Client: What chemical problem does this site pose? The target is a Nudix hydrolase domain-containing protein from Candidatus Uhrbacteria.

Target sequence: MATRREVSSGGIVFKVTKKGVAVAFIRDSVGKWTFPKGHVERGETIERTARREVREETALKNLRLVRKLGKITITFEDRHVRKGDTVVKDIHYFLFEAPPNARVKRLVPMESGEQIQAARWVGLKETNQLSAYEDMEIIVEKAVLLIARQVRKRHKKNPFS

Starting minibinder: MIIFSFSSRDDDGRRRRISVELYDEKSNPSEIIRILERLIKFFKENGANLSEVEKELRDFFSD

Computed backbone of the complex, before any changes:
């Protein structure tokens, strides 16, 4: 019996605009709304991985790291590739802030060959409802709370905001 | 650091263990309570009986 470990990293990205706070979402290959993530490459830190995956999946760049959010670890027994092995998947998440004018881009093909935009900005209060994966619920709630705190602190310290 | 660990089943009924580690060392009690309430809701929606755990958490965080 052996253990196989897979390590991924991703990012939740927000921006603060005159209309309010928005959070970047992507639509994944099974049609669910979630956040960018991907495997950590050799020699790459988990923060750099998160930034690269966000850029690849949304075109967002110039991100300010706000906070490390946490890590999701999923452990299960492999039934297919190496039957009897334990698989441990680690997925790290970071909270980033994008510039207020940042735009997302994610073109994916449909079955017809048409391309659709599979990324969008979503209001802060709709974020929990749109996030599709149950294992993400705690990380997303933490992110929402932290974003709200960031915005409140800016209003207190900056009288012109 | 705060760690939550629990068992879950995927869409095929396969058993998996999920652990969530939160890295925020400065979380205040009200934020921790909201996160725990979300977790309790998740367990209840998956058929777990959490009445004793729920009571213990509320007692722990009571003023």
């Amino acid at each position: 019996m052996a253990t196989r470990r897979e390590v991924s990293s991703g990012g939740i990205v927000f921006k603060v605009t005159k209309k309010g706070v928005a959070v970047a979402f992507i639509r994944d290959s099974v049609g669910k709304w979630t956040f960018p993530k991907g495997h950590v490459e050799r020699g790459e830190t988990i923060e750099r991985t998160a930034r690269r995956e966000v850029r690849e999946e949304t075109a967002l760049k110039n991100l300010r790291l706000v906070r490390k959010l946490g890590k999701i670890t999923i452990t299960f027994e492999d039934r297919h590739v190496r039957k009897g092995d334990t698989v441990v998947k680690d997925i790290h998440y970071f909270l980033f802030e994008a510039p207020p004018n940042a735009r997302v881009k994610r073109l994916v093909p449909m079955e017809s060959g048409e391309q659709i935009q599979a990324a969008r900005w979503v209001g802060l209060k709709e974020t929990n409802q749109l996030s599709a994966y149950e294992d993400m619920e705690i990380i997303v709630e933490k992110a929402v709370l932290l974003i709200a705190r960031q915005v409140r602190k800016r209003h207190k310290k900056n009288p012109f905001s | 650091m705060i760690i939550f660990s629990f068992s879950s089943r995927d869409d095929d009924g396969r058993r998996r263990r999920i652990s969530v580690e939160l890295y925020d060392e400065k979380s205040n009690p009200s934020e921790i309570i909201r996160i725990l309430e979300r977790l309790i809701k998740f367990f209840k929606e998956n058929g777990a009986n959490l009445s004793e755990v729920e009571k213990e958490l509320r007692d722990f965080f009571s003023d």

Consultant: It puts an exposed strand edge beside a helix where hydrophobic side chains sit among acidic and basic ones. A binder has to satisfy backbone hydrogen bonds, greasy surfaces and charges close together. All structures and outcomes here are computed, with no experimental measurement behind them.

The binder has 63 residues, so any higher number I mention belongs to the target. Initially, the binder's second strand pairs with Lys71, Thr73 and Thr75, while its helix lies against the target's. Each variant is compared with the baseline, the best design so far.

Client: What happens to binding if we go with Phe42→Val?

Consultant: It is predicted to improve, making this the baseline. In the binder's helix, phenylalanine rests against Glu134, whereas valine meets Glu137. Ile35 also gains contact with Leu145, and Arg38 with Ile138 and Glu141. The smaller side chain may let the helices settle together.

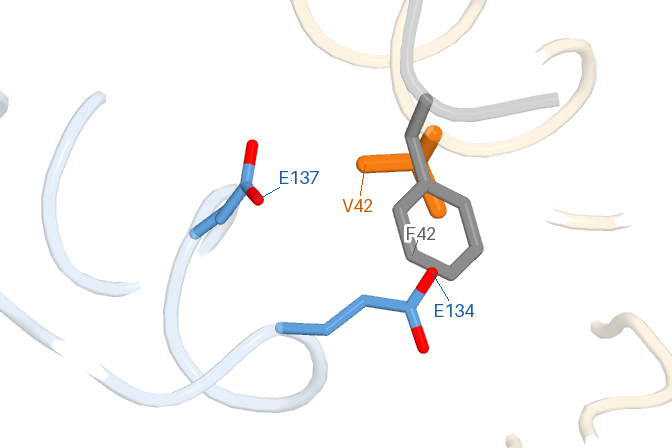
Phe42→Val beside Glu134 and Glu137, with the old side chain gray, the new one orange and target residues blue. Only one of the repeated predictions is pictured each time, with dashes for its possible hydrogen bonds; some don't hold up in repeat predictions, and the text doesn't count them.

Client: Is Arg16→Ala an improvement over the baseline?

Consultant: No, it's a predicted step backward, with no reliable bound arrangement. Arginine reaches from the binder's second strand to Ile74. Alanine presumably cannot replace that long side chain's coverage.

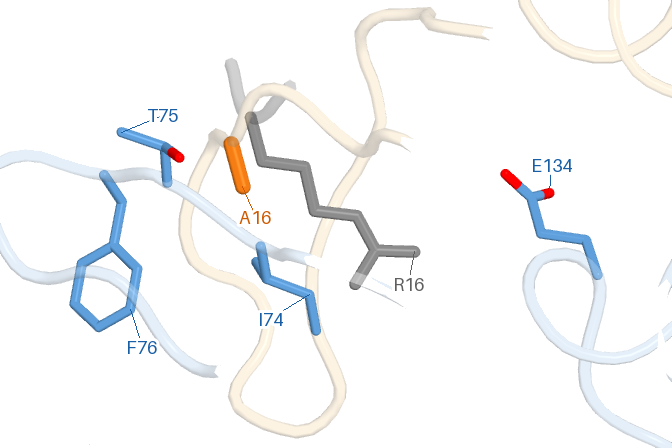
Arg16→Ala with Ile74, Thr75, Phe76 and Glu134.

Client: Would Glu31→Gln make a stronger or weaker binder?

Consultant: Weaker, by prediction, and its placement becomes uncertain. This helix glutamate lies against Leu145 and forms a salt bridge with Arg149. Glutamine is similar in size but neutral, which suggests that the charge matters.

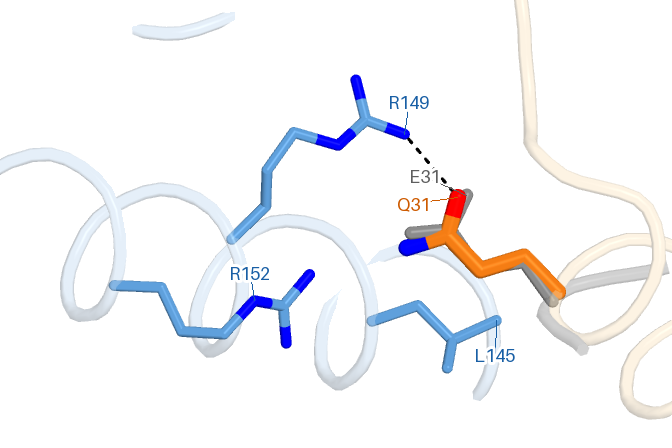
Glu31→Gln with Leu145, Arg149 and Arg152.

Client: Is Ser19→Lys + Leu39→Met harmful or helpful to the complex?

Consultant: Helpful in the model, so both carry forward. Lysine keeps the strand's backbone hydrogen bond to Thr73 and adds packing against it, though Glu21 stops packing against Lys71. In the helix, methionine only grazes Ile138, as leucine does. Lysine's longer chain may help, but the changes cannot be separated.

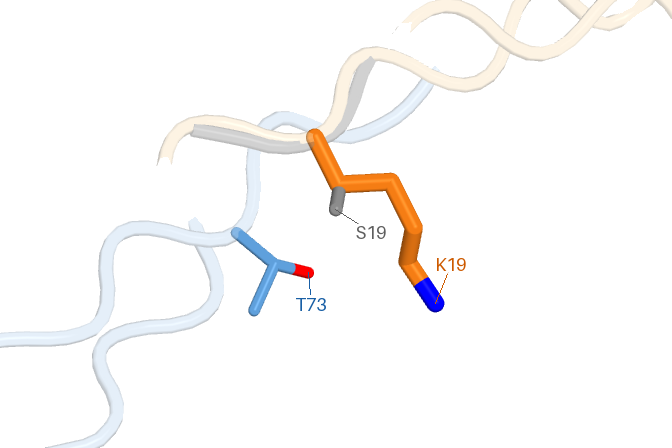
Ser19→Lys beside Thr73.

Client: Would Ile18→Val disrupt binding?

Consultant: No, predicted binding looks undisturbed, and the baseline stays. Both branched side chains rest against Asp135 from the pairing strand, so one carbon fewer seems tolerable.

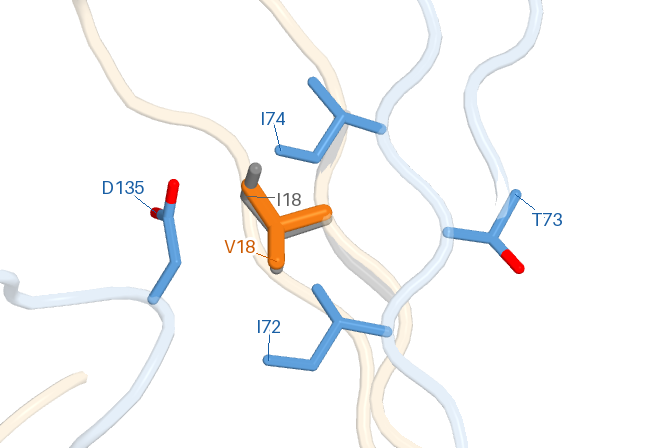
Ile18→Val with Ile72, Thr73, Ile74 and Asp135.

Client: How does Arg14→Asn + Ser27→Leu change affinity?

Consultant: It is expected to stay about the same, so neither is kept. Asparagine replaces a close approach of positive charges at Arg79 with a hydrogen bond. Loop position 27 barely reaches the target with either residue. Elsewhere, Leu22 trades Ile139 for Lys142, and Asp24 loses its salt bridge to Lys142; gains and losses may cancel.

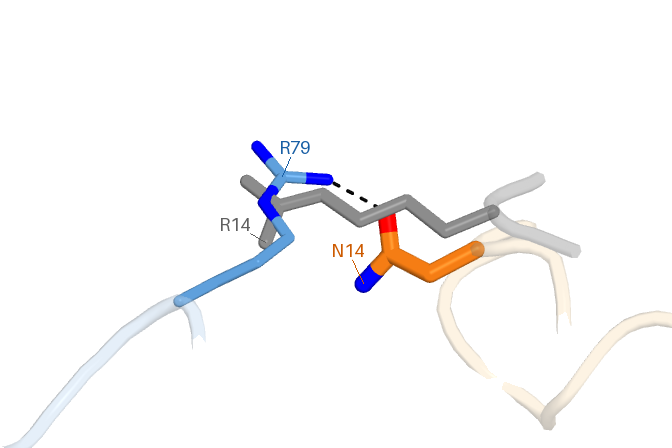
Arg14→Asn beside Arg79.

Client: What happens with Phe6→Tyr + Arg34→Ser + Arg38→Val?

Consultant: Predicted binding improves, and this becomes the baseline. The helix gives up its arginine salt bridges to Glu137 and Glu141, yet Ser34 still touches Leu145, and Val38 covers Glu137, Ile138 and Glu141. Position 6, on the first strand, still only brushes Glu134 and Asp135. Compact side chains may fit better between the helices, though no change can claim the gain alone.

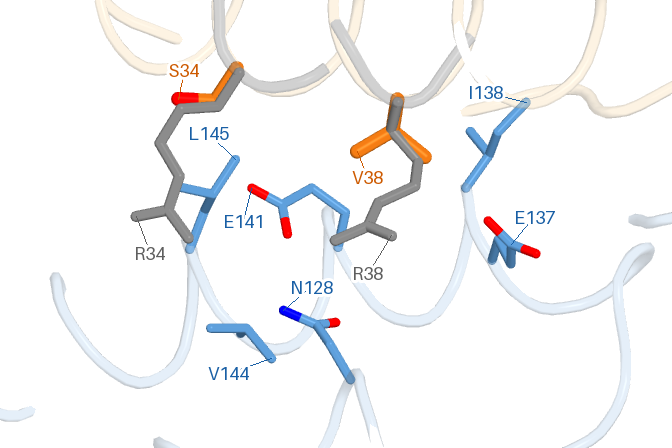
Arg38→Val + Arg34→Ser with Asn128, Glu137, Ile138, Glu141, Val144 and Leu145.

Client: Is Leu22→Val + Tyr23→Pro an improvement?

Consultant: No, it's predicted to be on par and isn't adopted. Position 22, ending the pairing strand, shifts from Ile138 to Lys142. Tyr23 lies over Lys68 and Gly70 and bonds to Leu69's backbone. Proline, lacking a backbone NH, gives up those contacts and makes a backbone hydrogen bond to Lys142, apparently an even exchange.

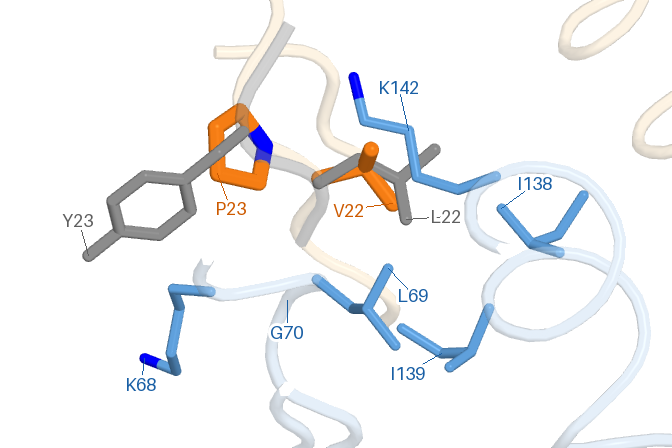
Tyr23→Pro + Leu22→Val with Lys68, Leu69, Gly70, Ile138, Ile139 and Lys142.

Client: Would you call Leu22→Gln + Tyr23→Arg + Asn46→His stronger or weaker?

Consultant: Far weaker in the prediction, with no dependable docking. The changes put a polar group where leucine meets Ile138, add positive charge near Lys68, and replace the helix asparagine that bonds to Glu134. Any could contribute.

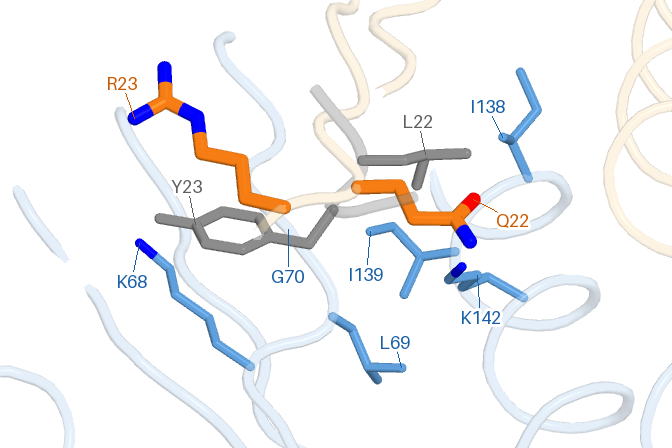
Tyr23→Arg + Leu22→Gln laid onto the baseline's pose, with Lys68, Leu69, Gly70, Ile138, Ile139 and Lys142.

Client: Is Arg14→Phe + Lys19→Ser + Val42→His harmful or helpful?

Consultant: Very harmful, according to the model. Phenylalanine still meets Arg79 but loses arginine's hydrogen bond to His80. Serine keeps the backbone bond to Thr73 without the packing. Histidine adds a hydrogen bond to Glu137, but returns a ring to the position where valine outdoes phenylalanine. Crowding is plausible, though these contacts don't fully explain so large a drop.

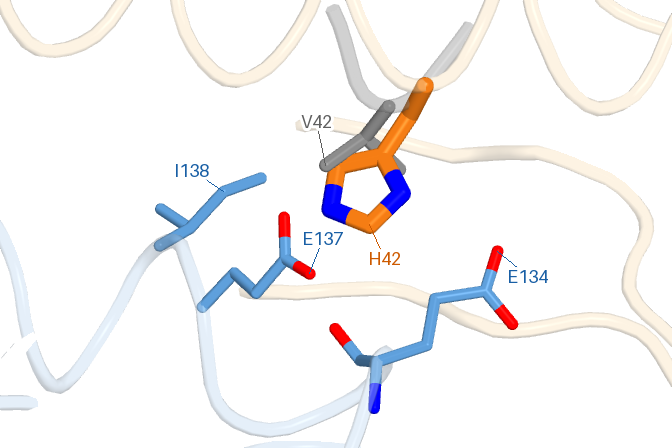
Val42→His with Glu134, Glu137 and Ile138.

Client: Would Tyr23→Trp + Glu45→Asn disrupt binding?

Consultant: No, modelled binding holds level, leaving the baseline in place. Tryptophan keeps the Lys68 and Leu69 contacts, loses Gly70 and adds a backbone bond to Arg67. Asparagine removes a negative charge from the helix near Glu134 and Glu137. Meanwhile, the hydrogen bonds from Ser8 to Glu134 and Arg14 to His80 disappear, perhaps offsetting any relief.

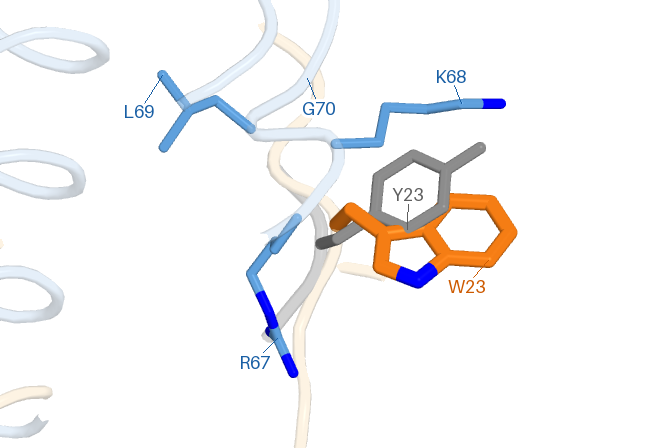
Tyr23→Trp with Arg67, Lys68, Leu69 and Gly70.

Client: How does Ile18→Val + Asn46→Ser change affinity?

Consultant: Predicted affinity hardly moves, so both are dropped. Valine loosens the packing on Ile74 and Asp135, and serine loses the hydrogen bond to Glu134. Tyr6 and Arg16 engage Glu134 instead, which may compensate.

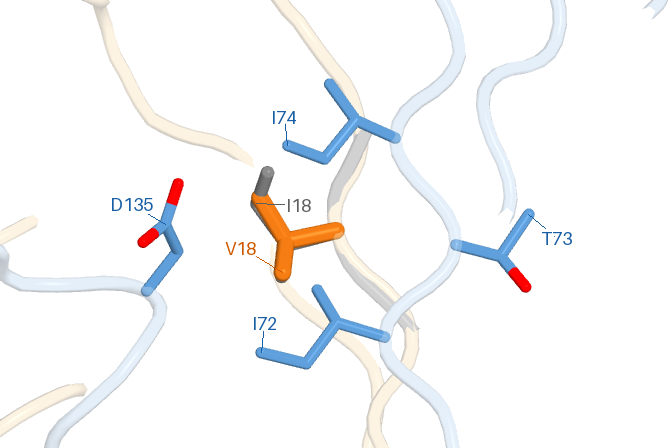
Ile18→Val with Ile72, Thr73, Ile74 and Asp135.

Client: What happens if we go with Asn46→Asp?

Consultant: Predicted binding gets weaker. A hydrogen-bond donor to Glu134 becomes a neighbouring negative charge, and Ser8 loses its bond to Glu134 too. Since serine is tolerated at 46, repulsion is a likelier cause than the missing asparagine bond.

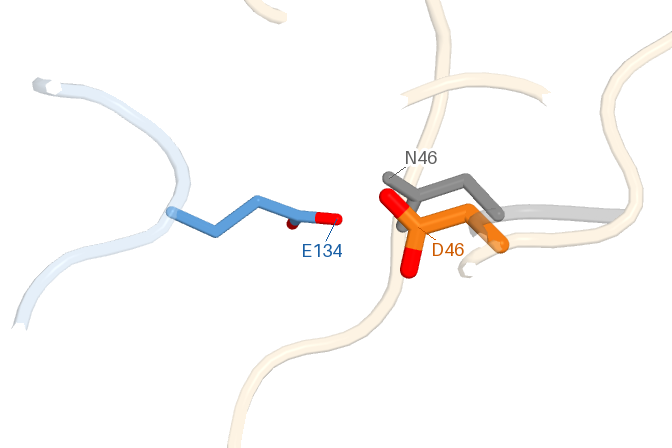
Asn46→Asp beside Glu134.

Client: Is Arg14→Trp + Lys26→Arg + Ile35→Leu an improvement?

Consultant: No, it's computed to be comparable, and the baseline stands. Tryptophan rests against Arg79 without the bond to His80, and loop position 26 loses its backbone bond to Arg149. In the helix, leucine extends the contact from Leu145 to Glu141 and Lys142. The broader packing may just balance the lost bonds.

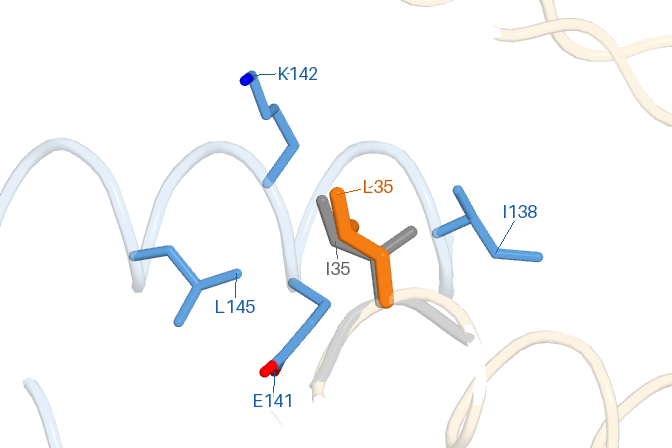
Ile35→Leu with Ile138, Glu141, Lys142 and Leu145.

Client: Is Tyr6→Arg + Leu22→Arg + Lys26→His a stronger or weaker binder?

Consultant: Much weaker, the prediction says, and no trustworthy arrangement emerges. Tyr6 contacts the target only lightly, and Lys26 bonds through its backbone. I suspect position 22, where arginine would bring charge against Ile138 and near Lys142. That fits the glutamine and valine variants, although none isolates this position.

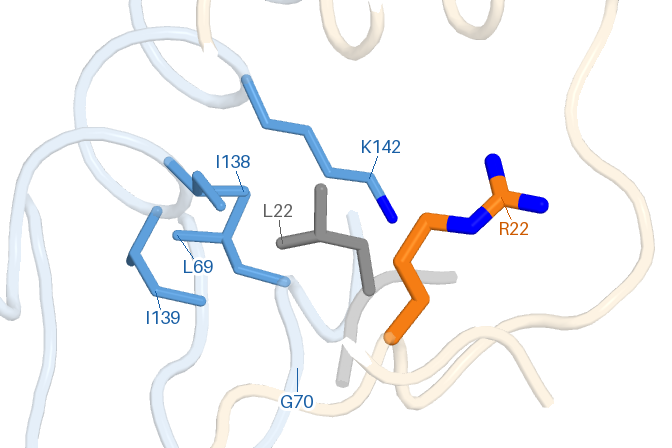
Leu22→Arg with Leu69, Gly70, Ile138, Ile139 and Lys142.

Client: Is Arg16→Phe + Val20→Thr harmful or helpful?

Consultant: Harmful, as modelled. Phenylalanine covers Ile74 and Phe76 but cannot keep the salt bridge Arg16 now makes with Asp135. Threonine preserves valine's shape on the pairing strand while bringing a hydroxyl to hydrophobic Ile138 and Ile139. Either could be costly, and Ile18 also slips off Ile74.

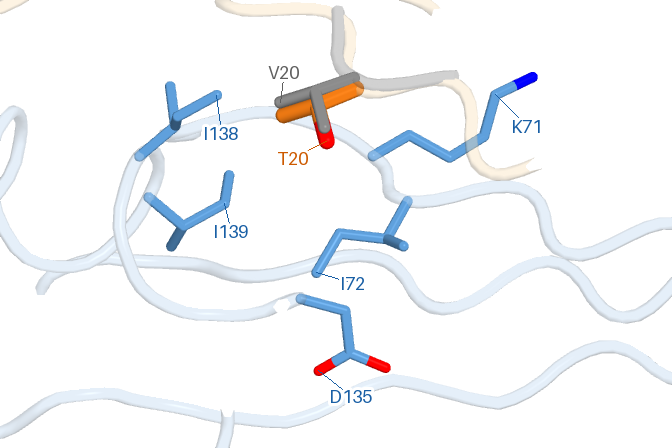
Val20→Thr with Lys71, Ile72, Asp135, Ile138 and Ile139.

Client: Would Ser27→Leu alone disrupt binding?

Consultant: No, predicted binding is much the same, so serine stays. Its hydrogen bond to Lys142 gives way to a glancing contact with Arg149. Nearby Glu25 gains salt bridges to Arg67 and Arg149, suggesting that the loop can compensate.

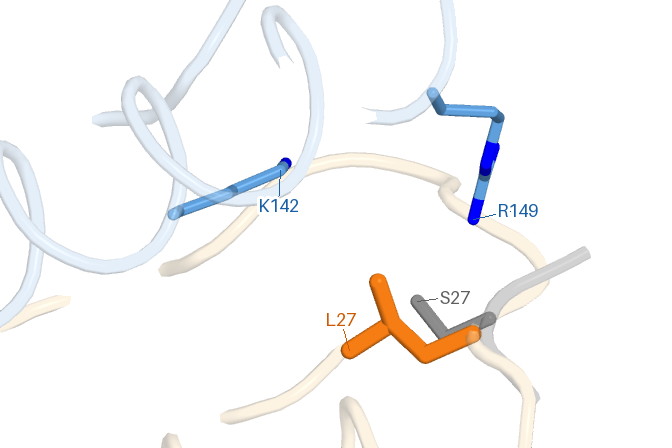
Ser27→Leu with Lys142 and Arg149.

Client: How does Tyr23→Pro + Lys26→Asp + Asn28→Thr change affinity?

Consultant: It is predicted to rise, and all three loop changes enter the baseline. Proline again trades tyrosine's contacts for a backbone bond to Lys142. Aspartate keeps the backbone bond to Arg149 and adds a salt bridge to Arg67. Position 28 goes from skimming Arg149 to no lasting contact. An acid facing this basic patch is an appealing explanation, but its effect isn't isolated.

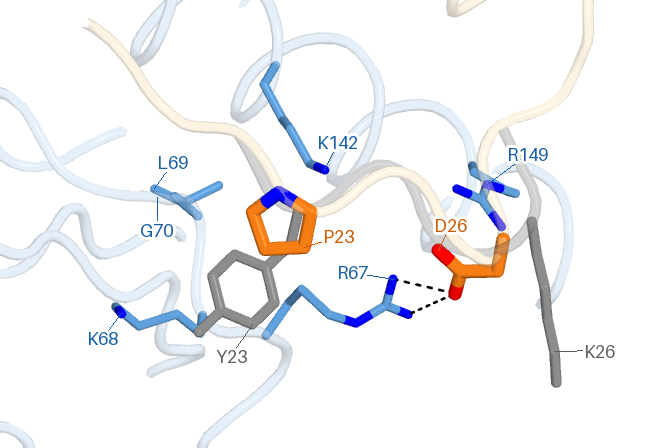
Tyr23→Pro + Lys26→Asp with Arg67, Lys68, Leu69, Gly70, Lys142 and Arg149.

Client: What happens with Phe4→Tyr + Tyr6→Phe + Phe60→Arg?

Consultant: Predicted binding gets far weaker. The first-strand rings keep their partners, Ile138 for position 4 and Glu134 for position 6, while position 60 has no steady target contact either way. Arg16 loses its salt bridge to Asp135, but the contacts hardly explain the size of the drop. The added hydroxyl near Ile138, or disturbance of the binder's own fold, might contribute.

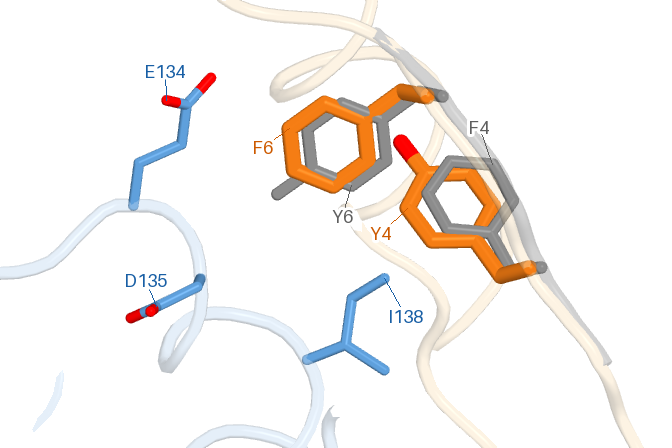
Tyr6→Phe + Phe4→Tyr with Glu134, Asp135 and Ile138.

Client: Which design comes out best overall?

Consultant: The one carrying Phe6→Tyr + Ser19→Lys + Tyr23→Pro + Lys26→Asp + Asn28→Thr + Arg34→Ser + Arg38→Val + Leu39→Met + Phe42→Val. It is predicted to bind far better than the start, with a confidently modelled interface.

Its sequence: MIIFSYSSRDDDGRRRRIKVELPDEDSTPSEIISILEVMIKVFKENGANLSEVEKELRDFFSD

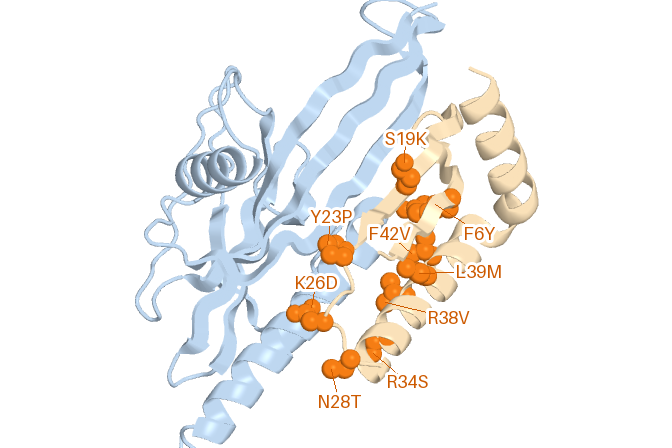
The final complex, with the target pale blue, the binder pale orange and side chains that differ from the start as orange spheres.

Client: So what does this target want from a binder?

Consultant: The predictions favor a strand whose backbone, at binder positions 17, 19 and 21, pairs with Thr75, Thr73 and Lys71. They favor hydrophobic cover for Ile138 and Ile139, supplied by Phe4, Val20, Leu22, Val38 and Met39, with Ile35 against Leu145. Compact side chains suit the binder's helix, most clearly valine at 42, and possibly serine at 34 and valine at 38.

Around that core, the favored charges complement the target: Arg16 lies along Ile74 and reaches Asp135, Glu31 pairs with Arg149, and Asp26 meets Arg67. Positions 18 and 27 tolerate the substitutions tried.

The predictions argue against shortening Arg16 to alanine, neutralizing Glu31, or placing an acid at 46 beside Glu134. Less certainly, because those changes come in combinations, they discourage polar or charged groups at 4, 20 and 22, and removing Phe60. Rings at 42 also look best avoided.